The target was the homeodomain phBC6A51-type domain-containing protein from Methylibium.

Target sequence: MKFSPYTIAAAPRSLPIWQAILDDLNNPPPARVAKVLGVGTRTVYRWNRTGKAPRSACLALFWLTRWGRSEVHCAAVNDATAAFGLARALDAEVRQLRTQLAHVLALDASGAANQPLIGEHYVSGR

Starting nanobody, numbered sequentially along the chain: QVQLVESGGGLVQVGGSLRLSCVVSGSVSELGRIGWYRQAPGKRREMVADINRYDRINYAGSVKGRFTISRDNAKKTSYLQMNNVKPEDTGVYYCRLLYYNDYWGQGTQVTVSS

Every structure and binding outcome here was computed, and none was measured.

The first design made the substitutions R53W + L98I in the starting nanobody. R53, in CDR2, had lain against the target's D24 and R66, forming a salt bridge with D24, while L98, in CDR3, had rested on target I17, Q19, A20 and D23. The design was predicted to bind more weakly and was dropped. W53 kept only R66, I98 reached only Q19 and A20, and the binder's Y99 lost its hydrogen bond to target W67. The missing charge pair and the poorer fit of branched isoleucine may both have contributed.

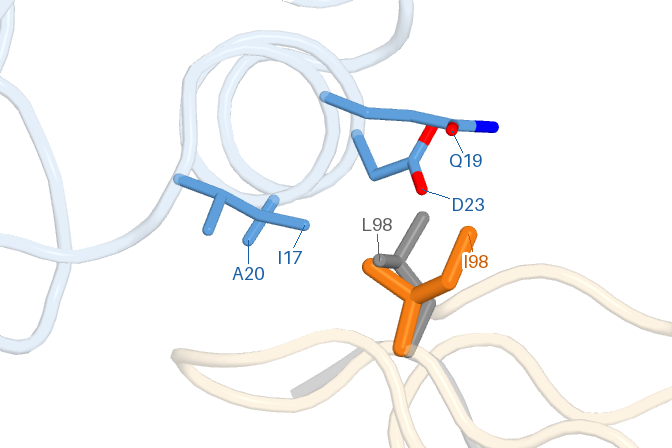
L98I near target I17, Q19, A20 and D23, with the old side chain gray, the new one orange and target residues blue. These views use one predicted model apiece and draw its polar contacts as dashes; the text follows the consensus of the predictions, so the two can differ.

L98F + Y100A also started from the original nanobody, still the current lead. Besides L98, it replaced a CDR3 tyrosine that had nestled against target S14, L15, P16, W67 and H73, hydrogen bonding to H73 and the backbones of S14 and I17. This design came out far behind in the prediction, with no reliable binding pose. Alanine cannot fill a tyrosine's space, and phenylalanine may have crowded position 98.

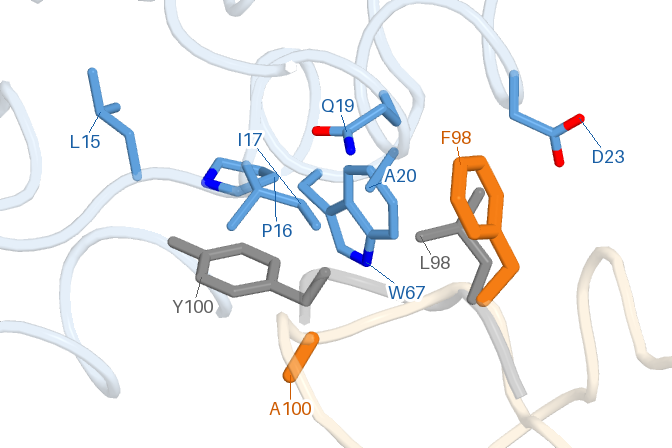
Y100A + L98F, overlaid on the earlier pose, near target P16, I17, A20 and W67.

In E30D + N101R, the CDR1 glutamate had formed a salt bridge with target R66 while lying near the like-charged D24, and N101 in CDR3 had grazed target I17. Predicted affinity was essentially unchanged, so the current lead stayed. D30 kept the bridge, and R101 hydrogen bonded to target S14 and the L15 backbone. Such bonds may gain little when they merely replace bonds to water.

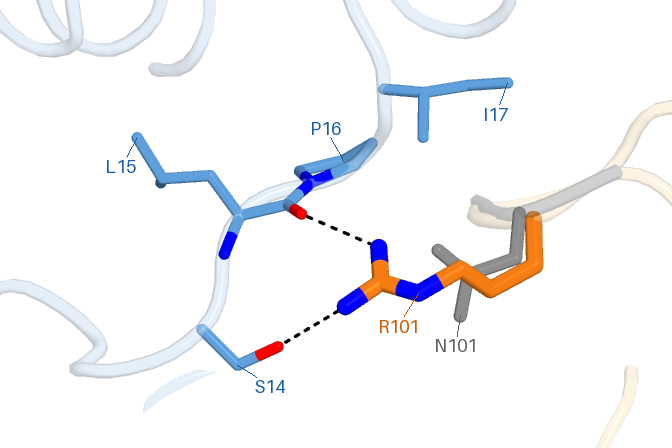
N101R beside target S14, L15, P16 and I17.

L98M + Y100A changed the leucine on the target's I17–D23 stretch and the tyrosine between target P16 and W67. The pair was predicted to destabilize the complex severely and was discarded. No dependable pose emerged. Since both phenylalanine and methionine at 98 had fared this way alongside alanine, the missing tyrosine was the common suspect.

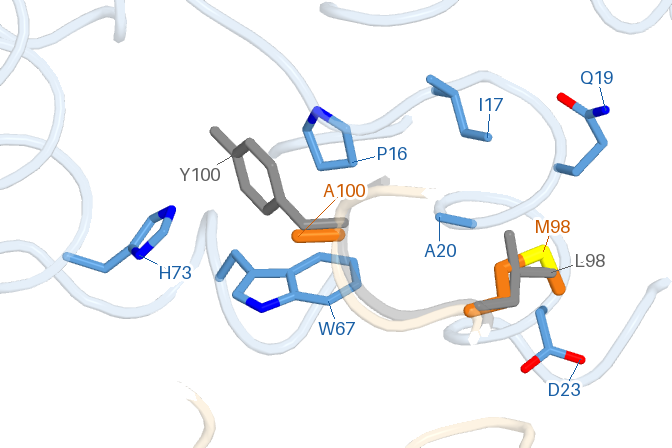
Y100A + L98M, overlaid on the earlier pose, near target P16, I17, W67 and H73.

R33Y + Y100N replaced the same tyrosine and a CDR1 arginine that had lain against target D23 in a salt bridge. A large reduction in affinity was expected, and the current lead remained. The model could not place the binder with confidence. Losing either the charge pair or the broad aromatic surface could explain this.

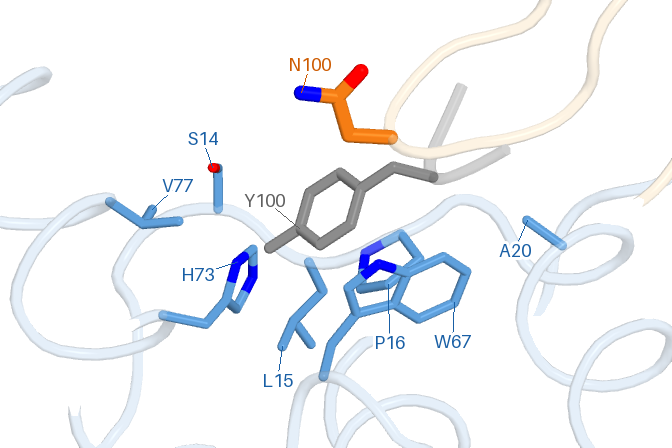
Y100N, overlaid on the earlier pose, near target S14, P16, W67 and H73.

Next came Y99F + N101F. Y99, in CDR3, had leaned on target W67 and hydrogen bonded to it, whereas N101 had only brushed target I17. The design came out level in the prediction and was not kept. F99 still met W67, and F101 skimmed target S14, L15 and I17, while the binder's R53 and Y54 loosened their hold on target D24. The ring at 99 apparently mattered more than its hydroxyl.

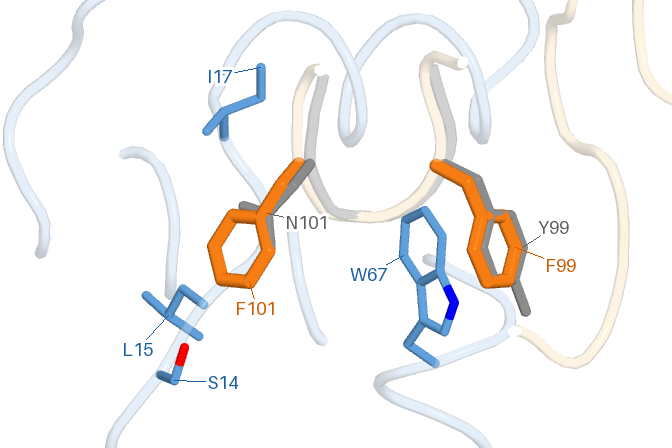
Y99F + N101F near target S14, L15, I17 and W67.

E30D + R56K shortened the acid paired with target R66 and exchanged a CDR2 arginine that had just reached target N26. No appreciable change in affinity was predicted, leaving the current lead in place. D30 preserved the bridge, K56 made no lasting contact, and the binder's R53 no longer packed against target D24. Both substitutions conserved charge, which probably made them easy to tolerate.

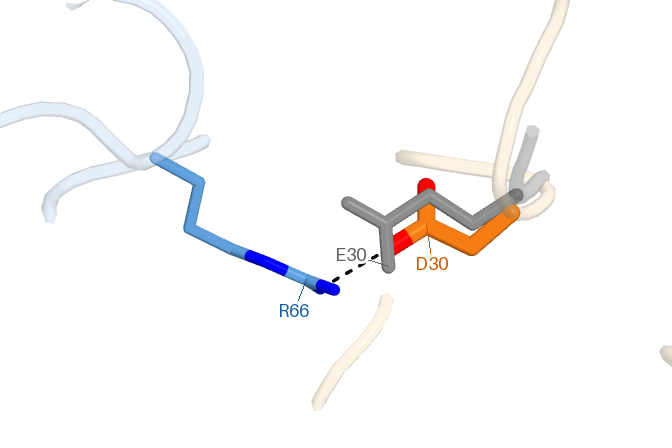
E30D beside target R66.

D55G + R56N + N101Y altered residues with little hold on the target: D55 in CDR2 had no persistent contact, R56 had grazed target N26, and N101 had grazed target I17. Predicted to bind more tightly, this design became the current lead, carrying all three forward. The binder's N56 and N52 now hydrogen bonded to N26, Y54 packed against target D24 in place of R53, and the E30 backbone bonded to target R66. G55 made no contact, and Y101 touched target S14, L15 and I17 lightly. Glycine may have let CDR2 settle with its amides facing N26, although no substitution was tested alone.

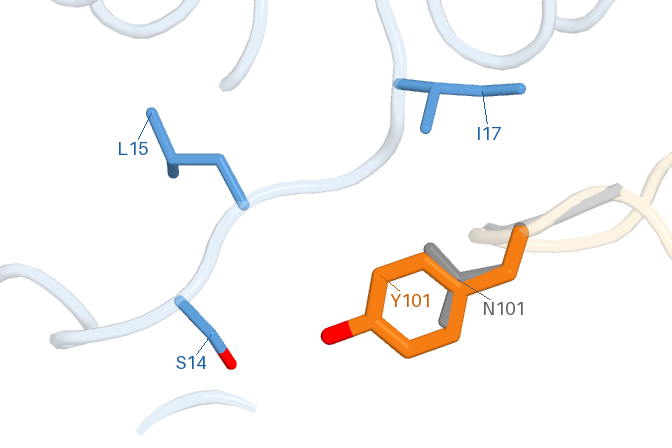
N101Y near target S14, L15 and I17.

L98M + Y99W was built on this new lead, in which L98 covered target I17, Q19, A20 and D23, and Y99 lay against target R66 and W67. It was predicted to bind much more weakly and was set aside. M98 retained only I17 and Q19, and W99 only W67. The binder's D102 gained packing on I17, but the new E30 and Y54 contacts disappeared. Flexible methionine may have seated CDR3 less well, though the tryptophan's share was unresolved.

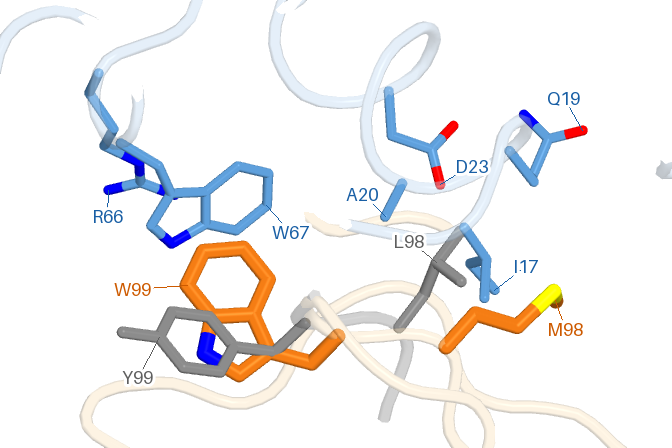
L98M + Y99W near target I17, Q19, A20, R66 and W67.

R53H + Y54M + Y100Q removed the salt bridge to target D24, a CDR2 tyrosine that had covered target D24 and N26 and bonded to the D24 backbone, and the tyrosine beside target P16. The prediction put it far behind the current lead. H53 touched D24 and R66 without a bridge, and M54 kept only N26. Q100 held target P16, W67 and the I17 backbone bond but lost S14, L15 and H73. Contacts thinned in both loops, so no single cause stood out.

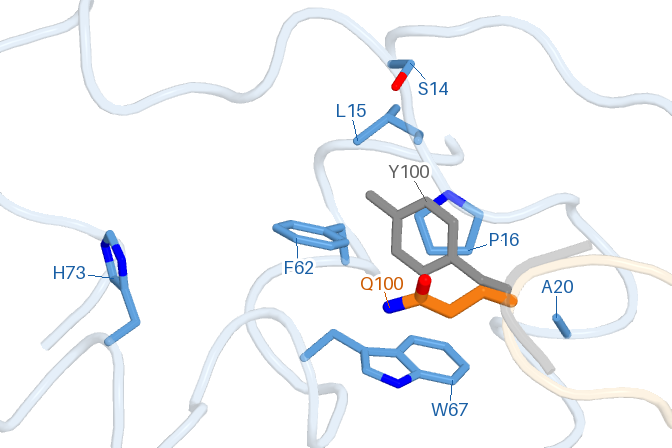
Y100Q near target S14, L15, P16, W67 and H73.

In G32T + R96K + L98I, the CDR1 glycine had barely met target R66, R96 in CDR3 had no stable target contact, and L98 had spanned target I17 to D23. The combination was expected to reduce affinity greatly and was rejected. Neither T32 nor K96 engaged the target, and I98 again lost I17 and D23. The binder's E30, Y54 and N56 also lost contacts, suggesting that the loops had shifted.

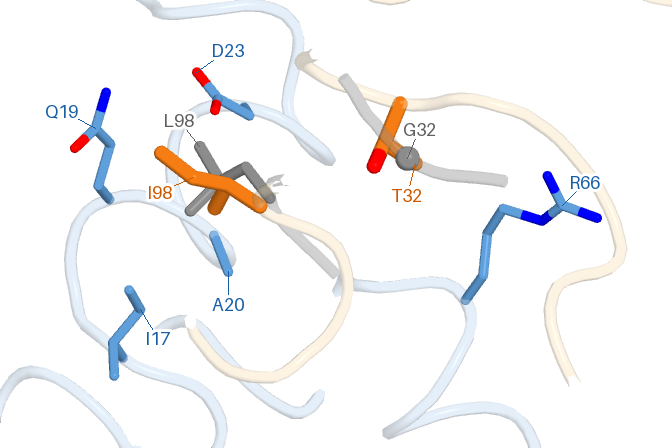
L98I + G32T near target I17, Q19, A20, D23 and R66.

G32V + L98F + Y99M changed that glycine and leucine along with the tyrosine resting on target R66 and W67. It was predicted to destabilize the complex greatly, and the current lead stood. No credible pose was found. Added bulk at 32 or 98, or the loss of the ring at 99, could have been responsible.

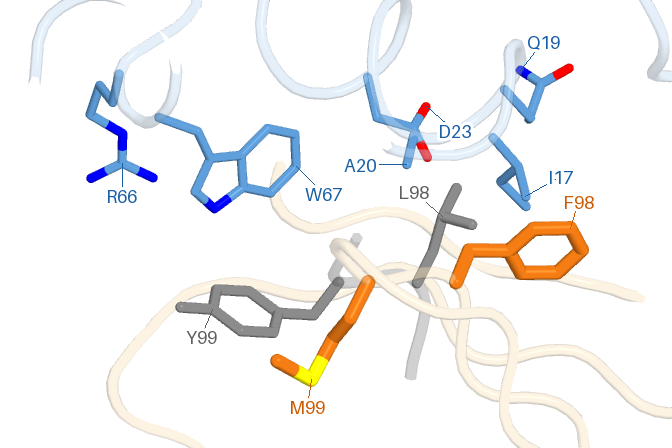
L98F + Y99M near target I17, A20, D23, R66 and W67.

Y54Q + R96K replaced the tyrosine on target D24 and N26 and the arginine with no stable target contact. Much weaker binding was predicted, so neither was kept. Q54 touched only N26, and the binder's Y99 left target R66, although R53 gained a bond to the D24 backbone. The lost ring was a plausible cause, but R96 might also have supported the binder's own loops.

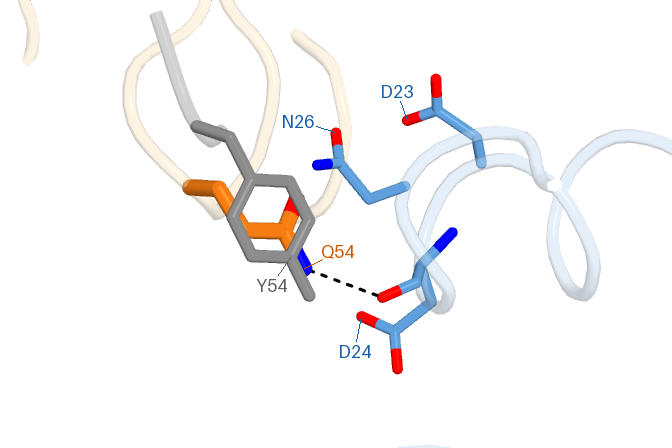
Y54Q near target D23, D24 and N26.

N52Y + R96K + Y100L paired the same arginine substitution with changes to the CDR2 asparagine bonded to target N26 and the tyrosine lying between target P16 and W67. It fell far behind the current lead in the prediction. Its pose was too uncertain to interpret, but tyrosine may have been too large at 52, and leucine lacks the ring and hydroxyl of Y100.

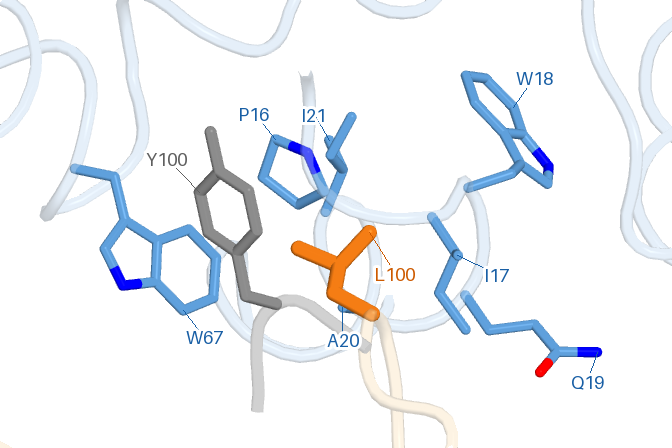
Y100L, overlaid on the earlier pose, near target P16, I17, A20 and W67.

In E30D + N56E + Y101N, E30 had held target R66 through a salt bridge and a backbone bond, N56 had bonded to target N26, and Y101 had skimmed target S14, L15 and I17. These substitutions were expected to reduce affinity and were not adopted. D30 kept only the bridge, E56 barely reached N26, and N101 just brushed I17. The binder's N52 also lost its bond to N26, so disruption of that polar network was a likely contributor.

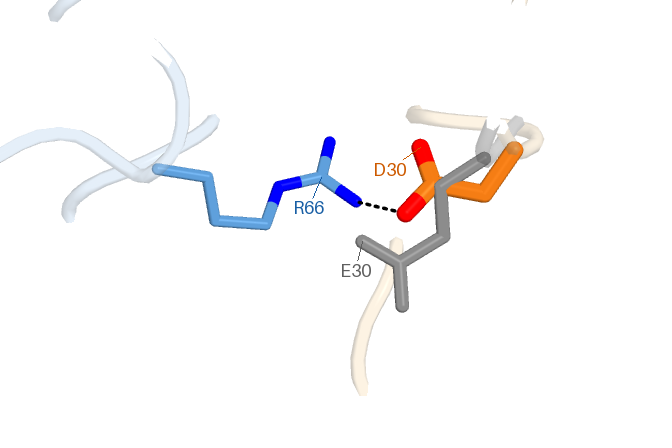
E30D next to target R66.

Y54F + Y100L + Y101F exchanged the tyrosines on target D24 and N26, between P16 and W67, and near I17. The design was predicted to bind far more weakly than the current lead. F54 kept its packing but lost the D24 backbone bond. L100 gave up target S14, L15 and H73 while reaching V77, and F101 settled on target I17, A80, T81 and F84. The new hydrophobic contacts apparently did not repay the lost tyrosine interactions.

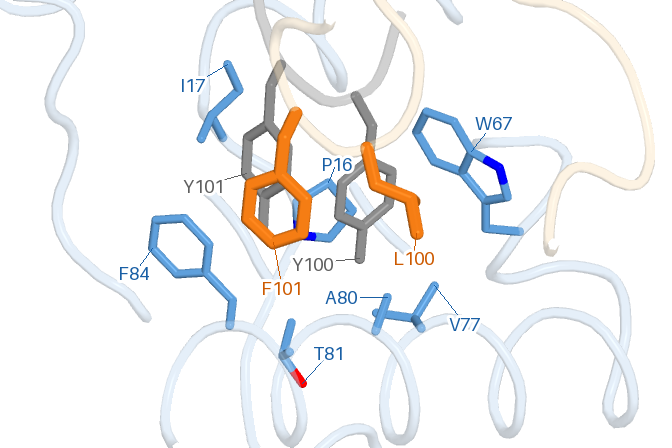
Y100L + Y101F near target P16, I17, W67, V77, A80, T81 and F84.

Y99W + D102N changed the tyrosine on target R66 and W67 and a CDR3 aspartate that had grazed target I17. The pair was predicted to stabilize the complex and became the current lead. W99 lay against W67, and N102 still only grazed I17. The binder's Y101 now packed on I17, and R53 gained a bond to the target's D24 backbone. A larger ring or the removal of a charge may have seated CDR3 better. Because W99 was tolerated here, methionine became the likelier culprit in L98M + Y99W.

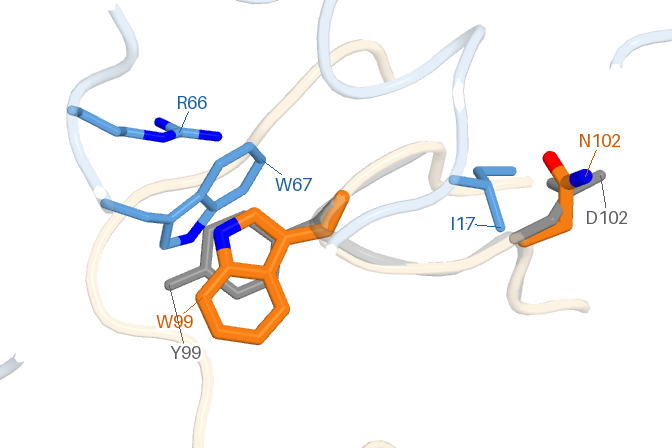
Y99W + D102N near target I17, R66 and W67.

The best design therefore carried D55G + R56N + Y99W + N101Y + D102N. It came out far ahead of the starting nanobody in the prediction, with a moderately confident interface.

Final sequence: QVQLVESGGGLVQVGGSLRLSCVVSGSVSELGRIGWYRQAPGKRREMVADINRYGNINYAGSVKGRFTISRDNAKKTSYLQMNNVKPEDTGVYYCRLLWYYNYWGQGTQVTVSS

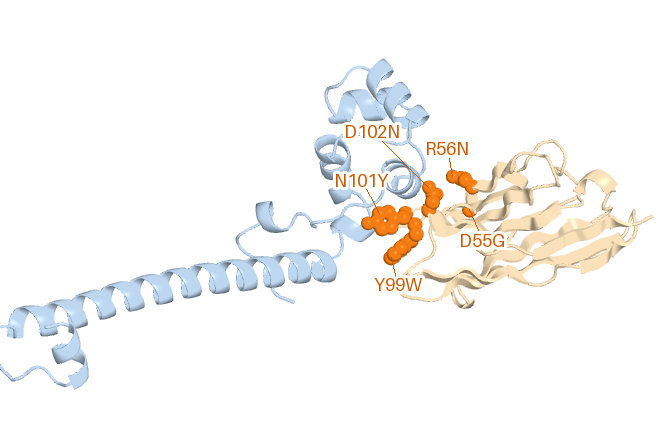
The final complex, with the target pale blue, the binder pale orange and side chains that differ from the start as orange spheres.

For this target, the predictions favor a CDR3 with leucine at 98 against target I17–D23, an aromatic ring at 99 against target W67, and tyrosine at 100 along target S14–I17, with Y101 adding packing on I17. Around this core they favor complementary charges: an acid at binder position 30 for target R66, and arginines at 33 and 53 for target D23 and D24. Tyrosine at 54 and asparagines at 52 and 56 suit the target's D24 backbone and N26.

The predictions argue against replacing L98, Y100 or Y54, enlarging G32, putting an acid at 56, or changing R96, although all these substitutions were tested only in combination. The modelled gains came from designs that left the main anchors intact and adjusted their neighbors.